Designing a nanobody against a bacterial transposase

The target is a bacterial transposase, an enzyme that moves DNA segments within a genome, and the sequence used may cover only one domain of it. The site is a mostly helical surface with a short stretch of loop, offering both hydrophobic and charged side chains.

Target sequence: MSKYDNMIERNRKVSEEKISRAKSAIREMIEDEEKVTIPKLMKKTGLSRGFFYKNATVRKEIDRALDLQAGMVDSKRKILDLAMENRIELLEKTIKELKKENMELKQQNEKQQKLLNKRNLSILKS

The binder is a nanobody of 126 residues, with binding loops CDR1, CDR2 and CDR3. Residues are numbered sequentially along each chain, not by an antibody convention.

Starting binder sequence: QVQLVESGGGSVQAGGSLRLSCAASGNVEDIQLLGWFRQAPGKEREGVAALSKWFRSTYYADSVKGRFTVSLDNAKNTVYLQMNSLKPEDTALYYCAADESLLPLGWQSSKNYAYWGQGTQVTVSA

Here is the predicted structure of the unmutated complex.
Amino acid sequence: MSKYDNMIERNRKVSEEKISRAKSAIREMIEDEEKVTIPKLMKKTGLSRGFFYKNATVRKEIDRALDLQAGMVDSKRKILDLAMENRIELLEKTIKELKKENMELKQQNEKQQKLLNKRNLSILKS
Amino acid sequence: QVQLVESGGGSVQAGGSLRLSCAASGNVEDIQLLGWFRQAPGKEREGVAALSKWFRSTYYADSVKGRFTVSLDNAKNTVYLQMNSLKPEDTALYYCAADESLLPLGWQSSKNYAYWGQGTQVTVSA
């Protein structure tokens, strides 16, 4: 393994560690309902302004984290609304099925109770 | 720190067009959210349009969708509001606003913007 190859691998690991630290800071800020700003990220992570603005790989990973973690840009609201409508429809189907099963079980319970009453009455006459 | 100067306001007949400009100066490198607000006499200030630099996305109030377009000339640090098909109801003092937040959530709320211009008057006669 050449010195050049070792330097490339060390640089890649350092970059990955910095990206992970930035993503963790963003997640924490969103959970704490703080504004996510570059100056705050620099302060929380110790990373440079250039790290956040000039590294295309970093930019893409941070964009993805913001999009996934912070929730919705208005343009993506339609996808979330559709997903929620689908979940509501599924739950309504489940409720309907459970209500039907509950009704059938109630009817069975009533029939069994009538049979028990009939048997108890027969015992008393005997 | 950040100064915003609006220009391009004026008087126009209904159905006309105006293009507002907002020149940003000072420490503008961390500005990520740019908004346009308006305030008619006796009314509360309302969010009209916004642009997120980070997500490269634009947002509009329902009352102006299809008529107004926000855009950015990043080289000039100037944000524009193209107002077409103007109505008397669009008459207001128009403000430019800016903030460092990466997330455009709450773009319509004036409380989410740290920097403000002095405003430029738009008057639309019937």

All structures and binding effects here are model predictions, so experiments might show something different. Each variant is built on, and compared with, the best design so far, called the template. The starting design has no reliably predicted position on the target.

What is the predicted effect on binding of Glu100→Met, in the binder's CDR3? Strongly positive. The nanobody now settles into a defined position, with Met100 resting against the target's Thr37. An uncharged, flexible side chain may help it settle here, but with no earlier interface to compare, this one contact does not explain so large a gain. The variant becomes the template.

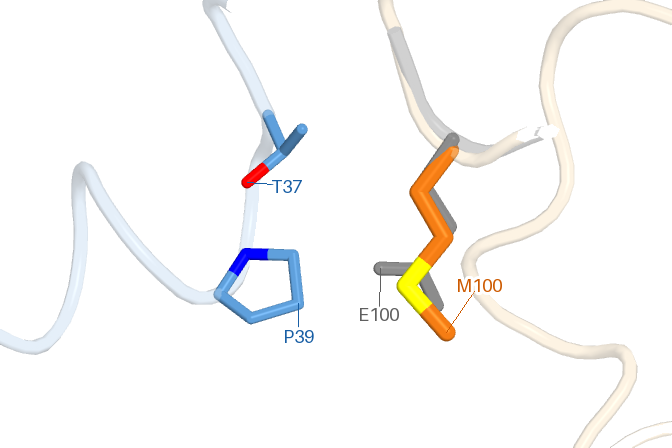
Glu100→Met near the target's Thr37 and Pro39, with the old side chain in gray, the new one in orange and target residues in blue. Dashes in these pictures mark polar contacts in a single prediction; the text follows the consensus of the predictions, so the two can differ.

Is Leu105→Arg, also in CDR3, expected to harm binding? Yes, severely. Leu105 lies against the target's Gln69, Ala70 and Val73. Arginine keeps only Ala70 and brings its positive charge close to the target's Arg77. The binder's Leu102 gains contact with Leu66, but the loop loses contacts with the target's Ile30, Lys35 and Thr37. In this setting, lost packing and charge repulsion probably outweigh the gain, and the template stays.

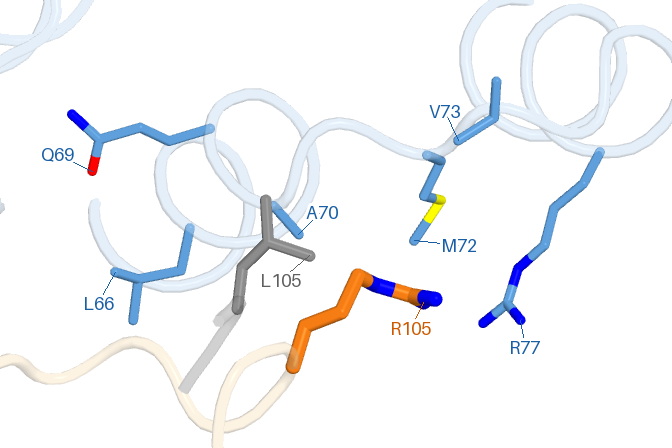
Leu105→Arg among the target's Gln69, Ala70, Val73 and Arg77.

Do Asp30→Glu in CDR1 and Ser101→Gln and Leu102→Thr in CDR3 together improve, impair or maintain binding? They likely impair it greatly, and no dependable complex is predicted. In the template, Asp30 touches the target's Pro39 and forms a salt bridge with Arg49, while Ser101 touches Lys35. Leu102 packs against the target's Val36, Thr37, Ile38 and Ile62 and shares a backbone hydrogen bond with Val36. Short, polar threonine seems a poor match for that largely hydrophobic surface, though the changes cannot be judged separately.

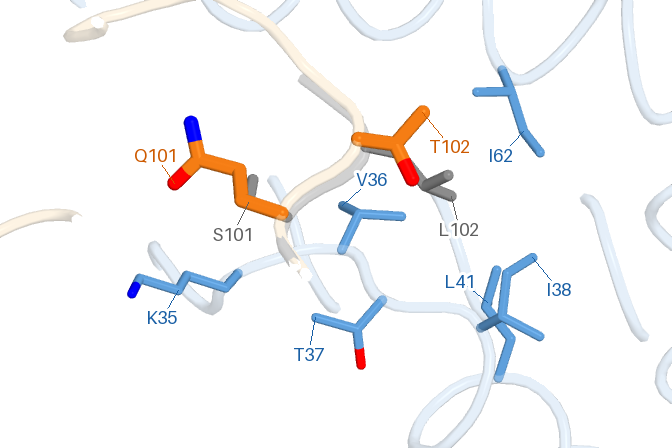
Leu102→Thr and Ser101→Gln laid onto the template's pose, near the target's Lys35, Val36, Ile38 and Ile62.

Should a variant with Glu29→Asp in CDR1 bind worse than the template? Yes, it is predicted to be far worse. Glu29 lies against the target's Arg49 and forms a salt bridge with it, whereas with aspartate the binder has no clear placement. The charge is the same but the side chain is one carbon shorter, so it may fail to reach Arg49 in this arrangement. The variant is set aside.

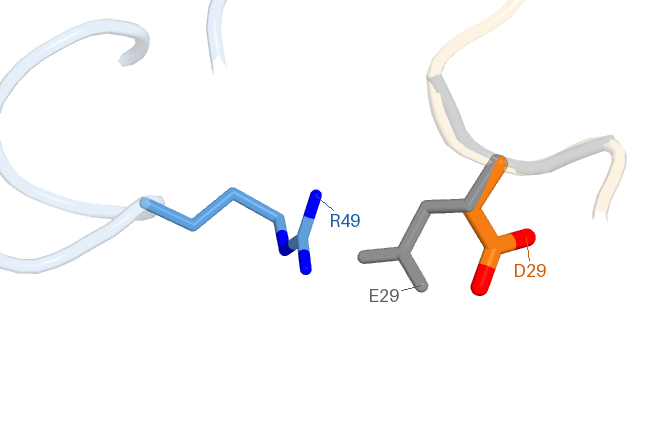
Glu29→Asp laid onto the template's pose, beside the target's Arg49.

Could Glu29→Asp, combined with Leu103→Glu and Leu105→Arg in CDR3, give a tighter hold? Yes, the predicted hold is tighter. Asp29 gives up the salt bridge to the target's Arg49 but hydrogen-bonds to it through its own backbone. Leu103 covers the target's Ile30, Val36, Ala65, Leu66 and Gln69, whereas Glu103 only grazes Leu66 and Ala70. Arg105 keeps Ala70, and now forms a salt bridge with the target's Asp67 and a hydrogen bond to the backbone of Leu66.

Two of these changes do badly alone, so their value depends on their neighbours. CDR3 seems to sit differently, letting the arginine meet an opposite charge instead of a like one. All three changes enter the template.

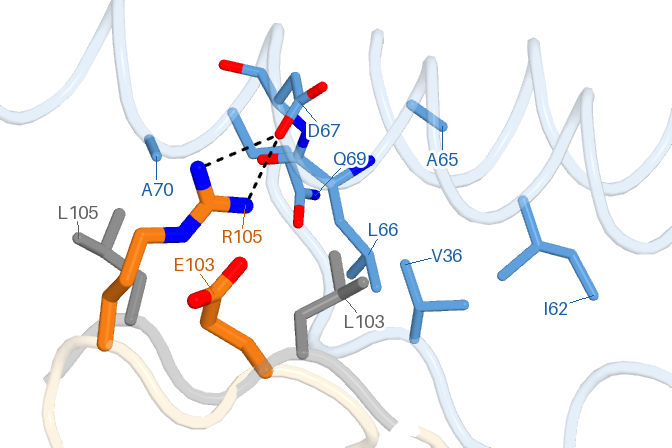
Leu103→Glu and Leu105→Arg near the target's Leu66, Asp67, Gln69 and Ala70.

What is the predicted effect of Met100→Glu, restoring the binder's original residue? Neutral. Both side chains rest against the target's Thr37, presumably through their similar carbon stems. Whatever methionine offers the starting design, this template does not appear to depend on it. The template is unchanged and retains Met100.

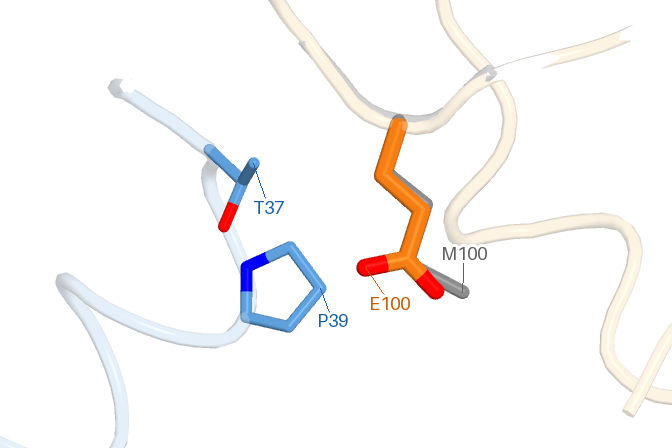
Met100→Glu beside the target's Thr37 and Pro39.

Is Trp54→Leu, in CDR2, expected to be deleterious? Yes, very much so, and the model no longer places the binder with confidence. Trp54 packs against the target's Ile38, Tyr53, Arg59 and Ile62, hydrogen-bonds to Asp63, and bonds to Arg59 through its backbone. Leucine is hydrophobic too, but it is much smaller and lacks the ring NH, so it probably cannot serve as the same anchor.

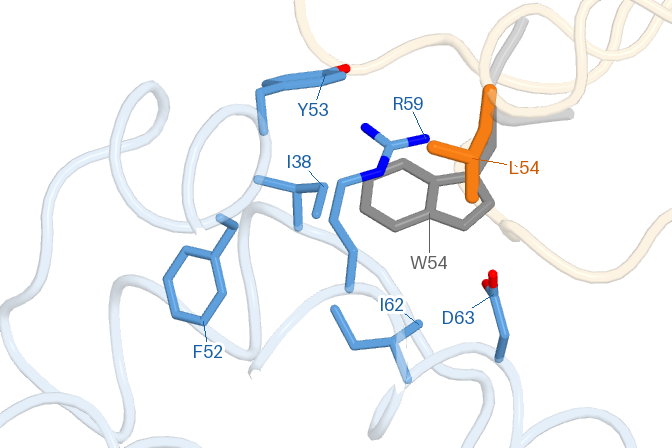
Trp54→Leu laid onto the template's pose, among the target's Ile38, Tyr53, Arg59, Ile62 and Asp63.

Does Asp30→Trp in CDR1 improve, impair or maintain binding? It likely impairs it by a wide margin. Tryptophan spreads over the target's Ile38, Pro39, Met42 and Arg49, a broader surface than aspartate reaches. However, the salt bridge to Arg49 disappears, as does the backbone hydrogen bond from the binder's Asp29. The extra packing apparently cannot replace these polar links, and Asp30 stays.

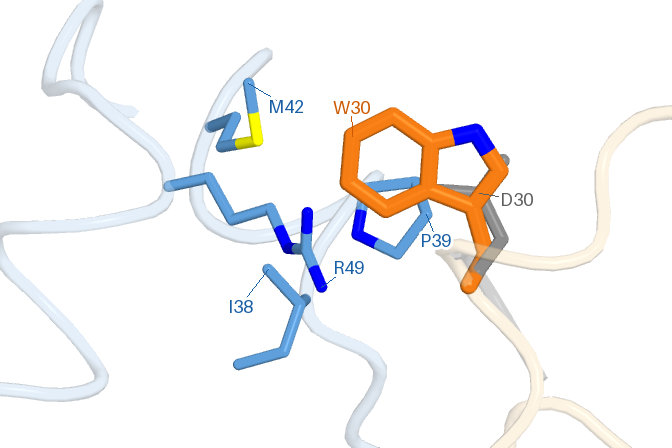
Asp30→Trp near the target's Ile38, Pro39, Met42 and Arg49.

Should Glu103→Leu in CDR3 leave the binder worse than the template? Yes, far worse in the prediction. Where glutamate hardly meets the target, leucine packs against Val36, Ala65 and Leu66. Yet the binder's Arg105 loses its bonds to Asp67 and the Leu66 backbone, and Asp29 loses its bond to Arg49. This single reversal shows that Glu103 matters in this template despite its scant contact, perhaps because leucine draws the loop into a position that suits Arg105 poorly.

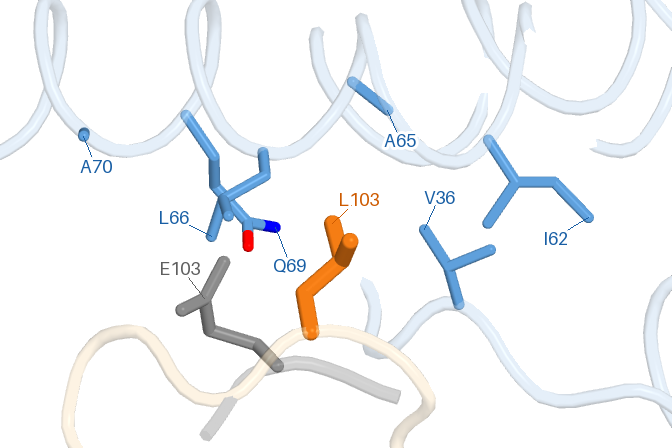
Glu103→Leu near the target's Val36, Ala65, Leu66 and Ala70.

Could Ser101→Asn, Leu102→Ile and Asn112→Asp, all in CDR3, tighten the hold? No, a much looser hold is expected, with no settled binding position. In the template, Ser101 touches the target's Lys35 and Asn112 just brushes it. Leu102 packs against the target's Val36, Ile38 and Leu66 and keeps its backbone bond with Val36. Isoleucine branches closer to the backbone and might fit badly, but any of the three changes could be responsible.

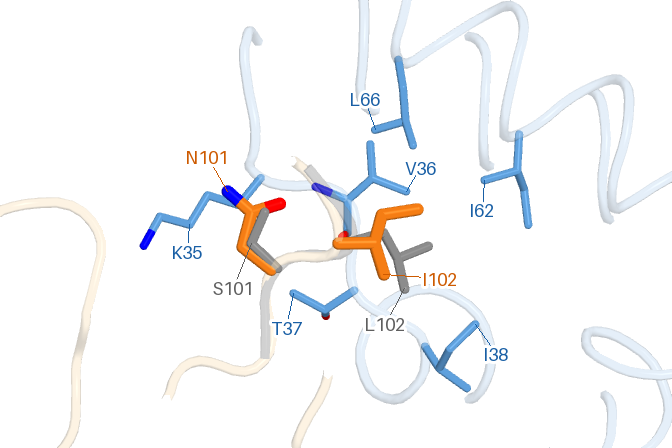
Leu102→Ile and Ser101→Asn laid onto the template's pose, near the target's Lys35, Val36, Ile38 and Leu66.

What is the predicted effect of Asp30→Leu, Trp54→Glu and Arg105→Gln, one in each binding loop? Strongly negative, with no reliable complex. The changes remove the charges that pair with the target's Arg49 and Asp67, and replace the ring that lies against Ile38 and Ile62 with an acid. Each is a plausible cause, and their shares are unknown.

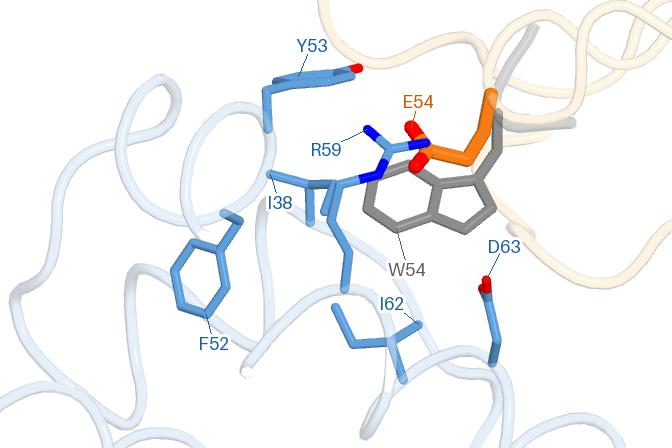
Trp54→Glu laid onto the template's pose, among the target's Ile38, Tyr53, Arg59, Ile62 and Asp63.

Are Ser101→Lys, Leu102→Arg and Glu103→Leu in CDR3 expected to harm binding? Yes, greatly, and the binder's placement becomes uncertain. Lysine puts a positive charge where serine touches the target's Lys35, and arginine puts another where leucine meets the hydrophobic Val36, Ile38 and Leu66. Both look unfavorable, but Glu103→Leu is already damaging alone, so neither can be singled out. The template stays.

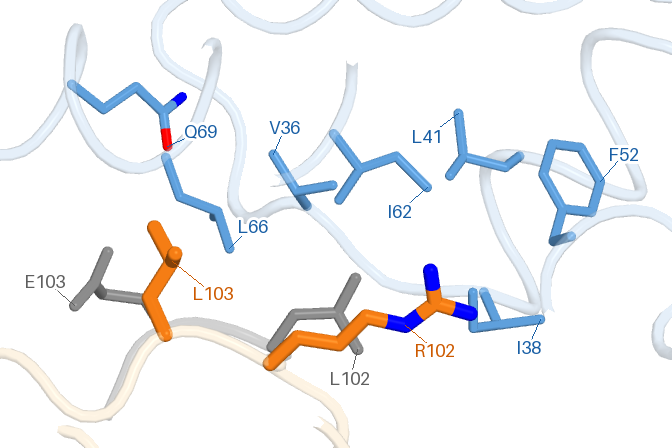
Leu102→Arg and Glu103→Leu laid onto the template's pose, near the target's Val36, Ile38, Ile62 and Leu66.

Does Trp54→Phe in CDR2 improve, impair or maintain binding? It likely impairs it greatly. Phenylalanine keeps tryptophan's packing partners and adds the target's Phe52, but the hydrogen bonds to Asp63 and Arg59 are gone. Elsewhere, the binder's Arg56 moves near the like-charged Arg59, Asp29 loses its bond to Arg49, and Arg105 switches its backbone partner from Leu66 to Asp63. Taken with the leucine result, this suggests that the site needs tryptophan's size and hydrogen bonding together.

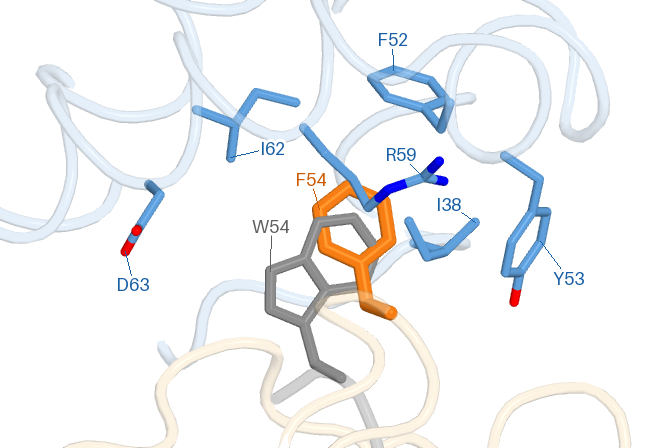
Trp54→Phe among the target's Ile38, Phe52, Tyr53, Arg59, Ile62 and Asp63.

Should a variant with Phe55→Leu in CDR2 bind worse than the template? Yes, it is computed to be much worse. Phe55 lies against the target's Asp63 and Leu66, while leucine only skims Asp63. The smaller side chain probably cannot span this part of the helix, so Phe55 is retained.

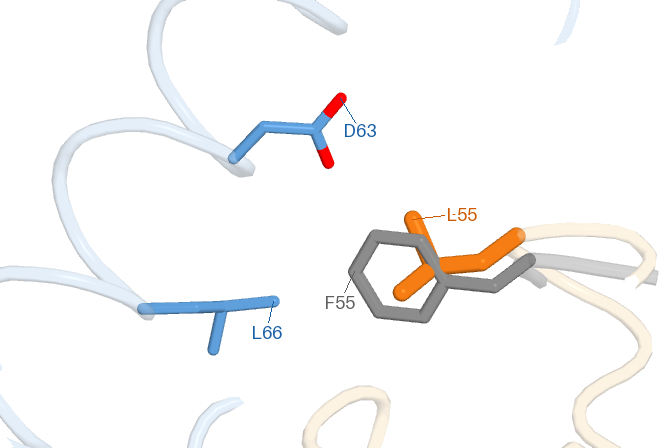
Phe55→Leu beside the target's Asp63 and Leu66.

Could Gln32→Glu in CDR1 give a tighter hold? Yes, a tighter one is predicted. Glutamate keeps glutamine's hydrogen bond to the target's Tyr53 and also packs against that residue, and the binder's Trp54 gains contact with Phe52. A carboxylate is a strong acceptor for a tyrosine hydroxyl, which may explain the gain. It comes even though the binder's Asp99 and Ser101 let go of Lys35, and Met100 of Thr37. This variant becomes the template.

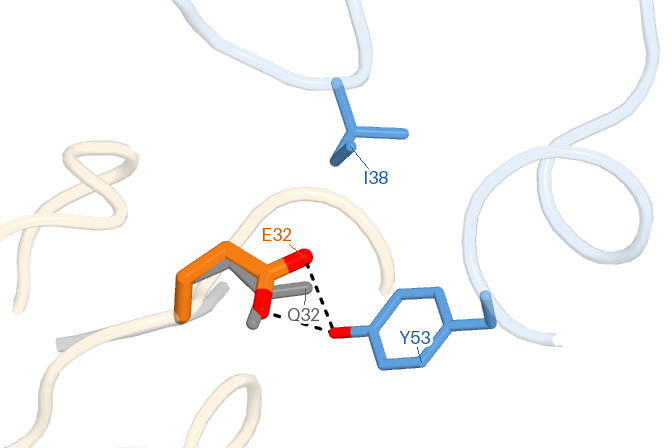
Gln32→Glu near the target's Tyr53 and Ile38.

What is the predicted effect of Leu102→Pro in CDR3? Strongly negative. Leucine packs against the target's Ile38 and Leu66, but proline reaches only Leu66, and the binder's Glu32 loses its packing against Tyr53. Proline's short ring probably leaves the hydrophobic patch underfilled and may also constrain the loop. Leu102 stays.

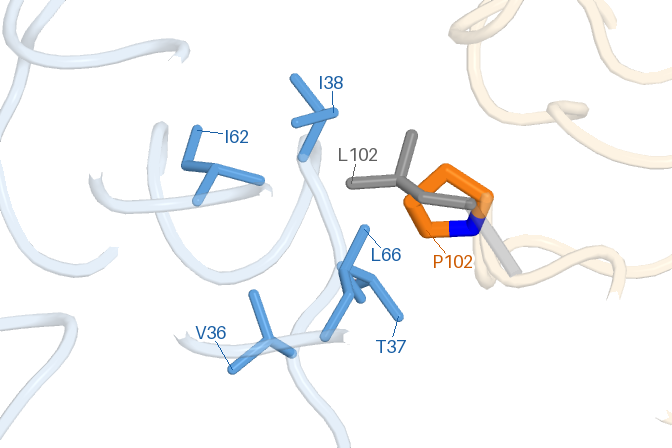
Leu102→Pro near the target's Ile38, Ile62 and Leu66.

The best design overall carries Glu29→Asp, Gln32→Glu, Glu100→Met, Leu103→Glu and Leu105→Arg. It is predicted to bind far better than the starting design, and its interface is modelled with confidence.

Final binder sequence: QVQLVESGGGSVQAGGSLRLSCAASGNVDDIELLGWFRQAPGKEREGVAALSKWFRSTYYADSVKGRFTVSLDNAKNTVYLQMNSLKPEDTALYYCAADMSLEPRGWQSSKNYAYWGQGTQVTVSA

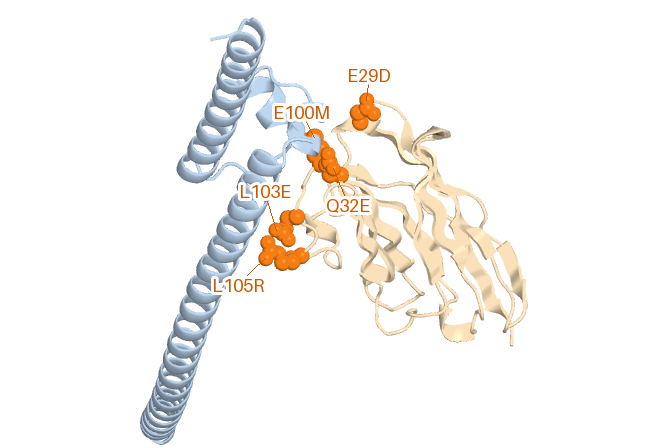
The whole final complex, with the target in pale blue, the binder in pale orange and side chains that differ from the start as orange spheres.

For this target, the predictions favor a hydrophobic core edged by well-placed charges. The core is the binder's Trp54, which packs against Ile38, Phe52, Tyr53, Arg59 and Ile62 and hydrogen-bonds to Asp63, together with Phe55 against Asp63 and Leu66, and Leu102 against Ile38 and Leu66. Around it, they favor the binder's Asp30 facing Arg49, Glu32 facing Tyr53, and Arg105 facing Asp67. Arg105 succeeds in the company of Glu103 and Asp29, so these are best kept as a set, while position 100 accepts methionine or glutamate once that set is present. The binder's Arg56 remains near the target's Arg59, a possible repulsion that is untested.

The predictions argue against shrinking the aromatic residues at binder positions 54 and 55, replacing Leu102, or trading the polar bonds at Arg49 and Asp67 for more hydrophobic contact.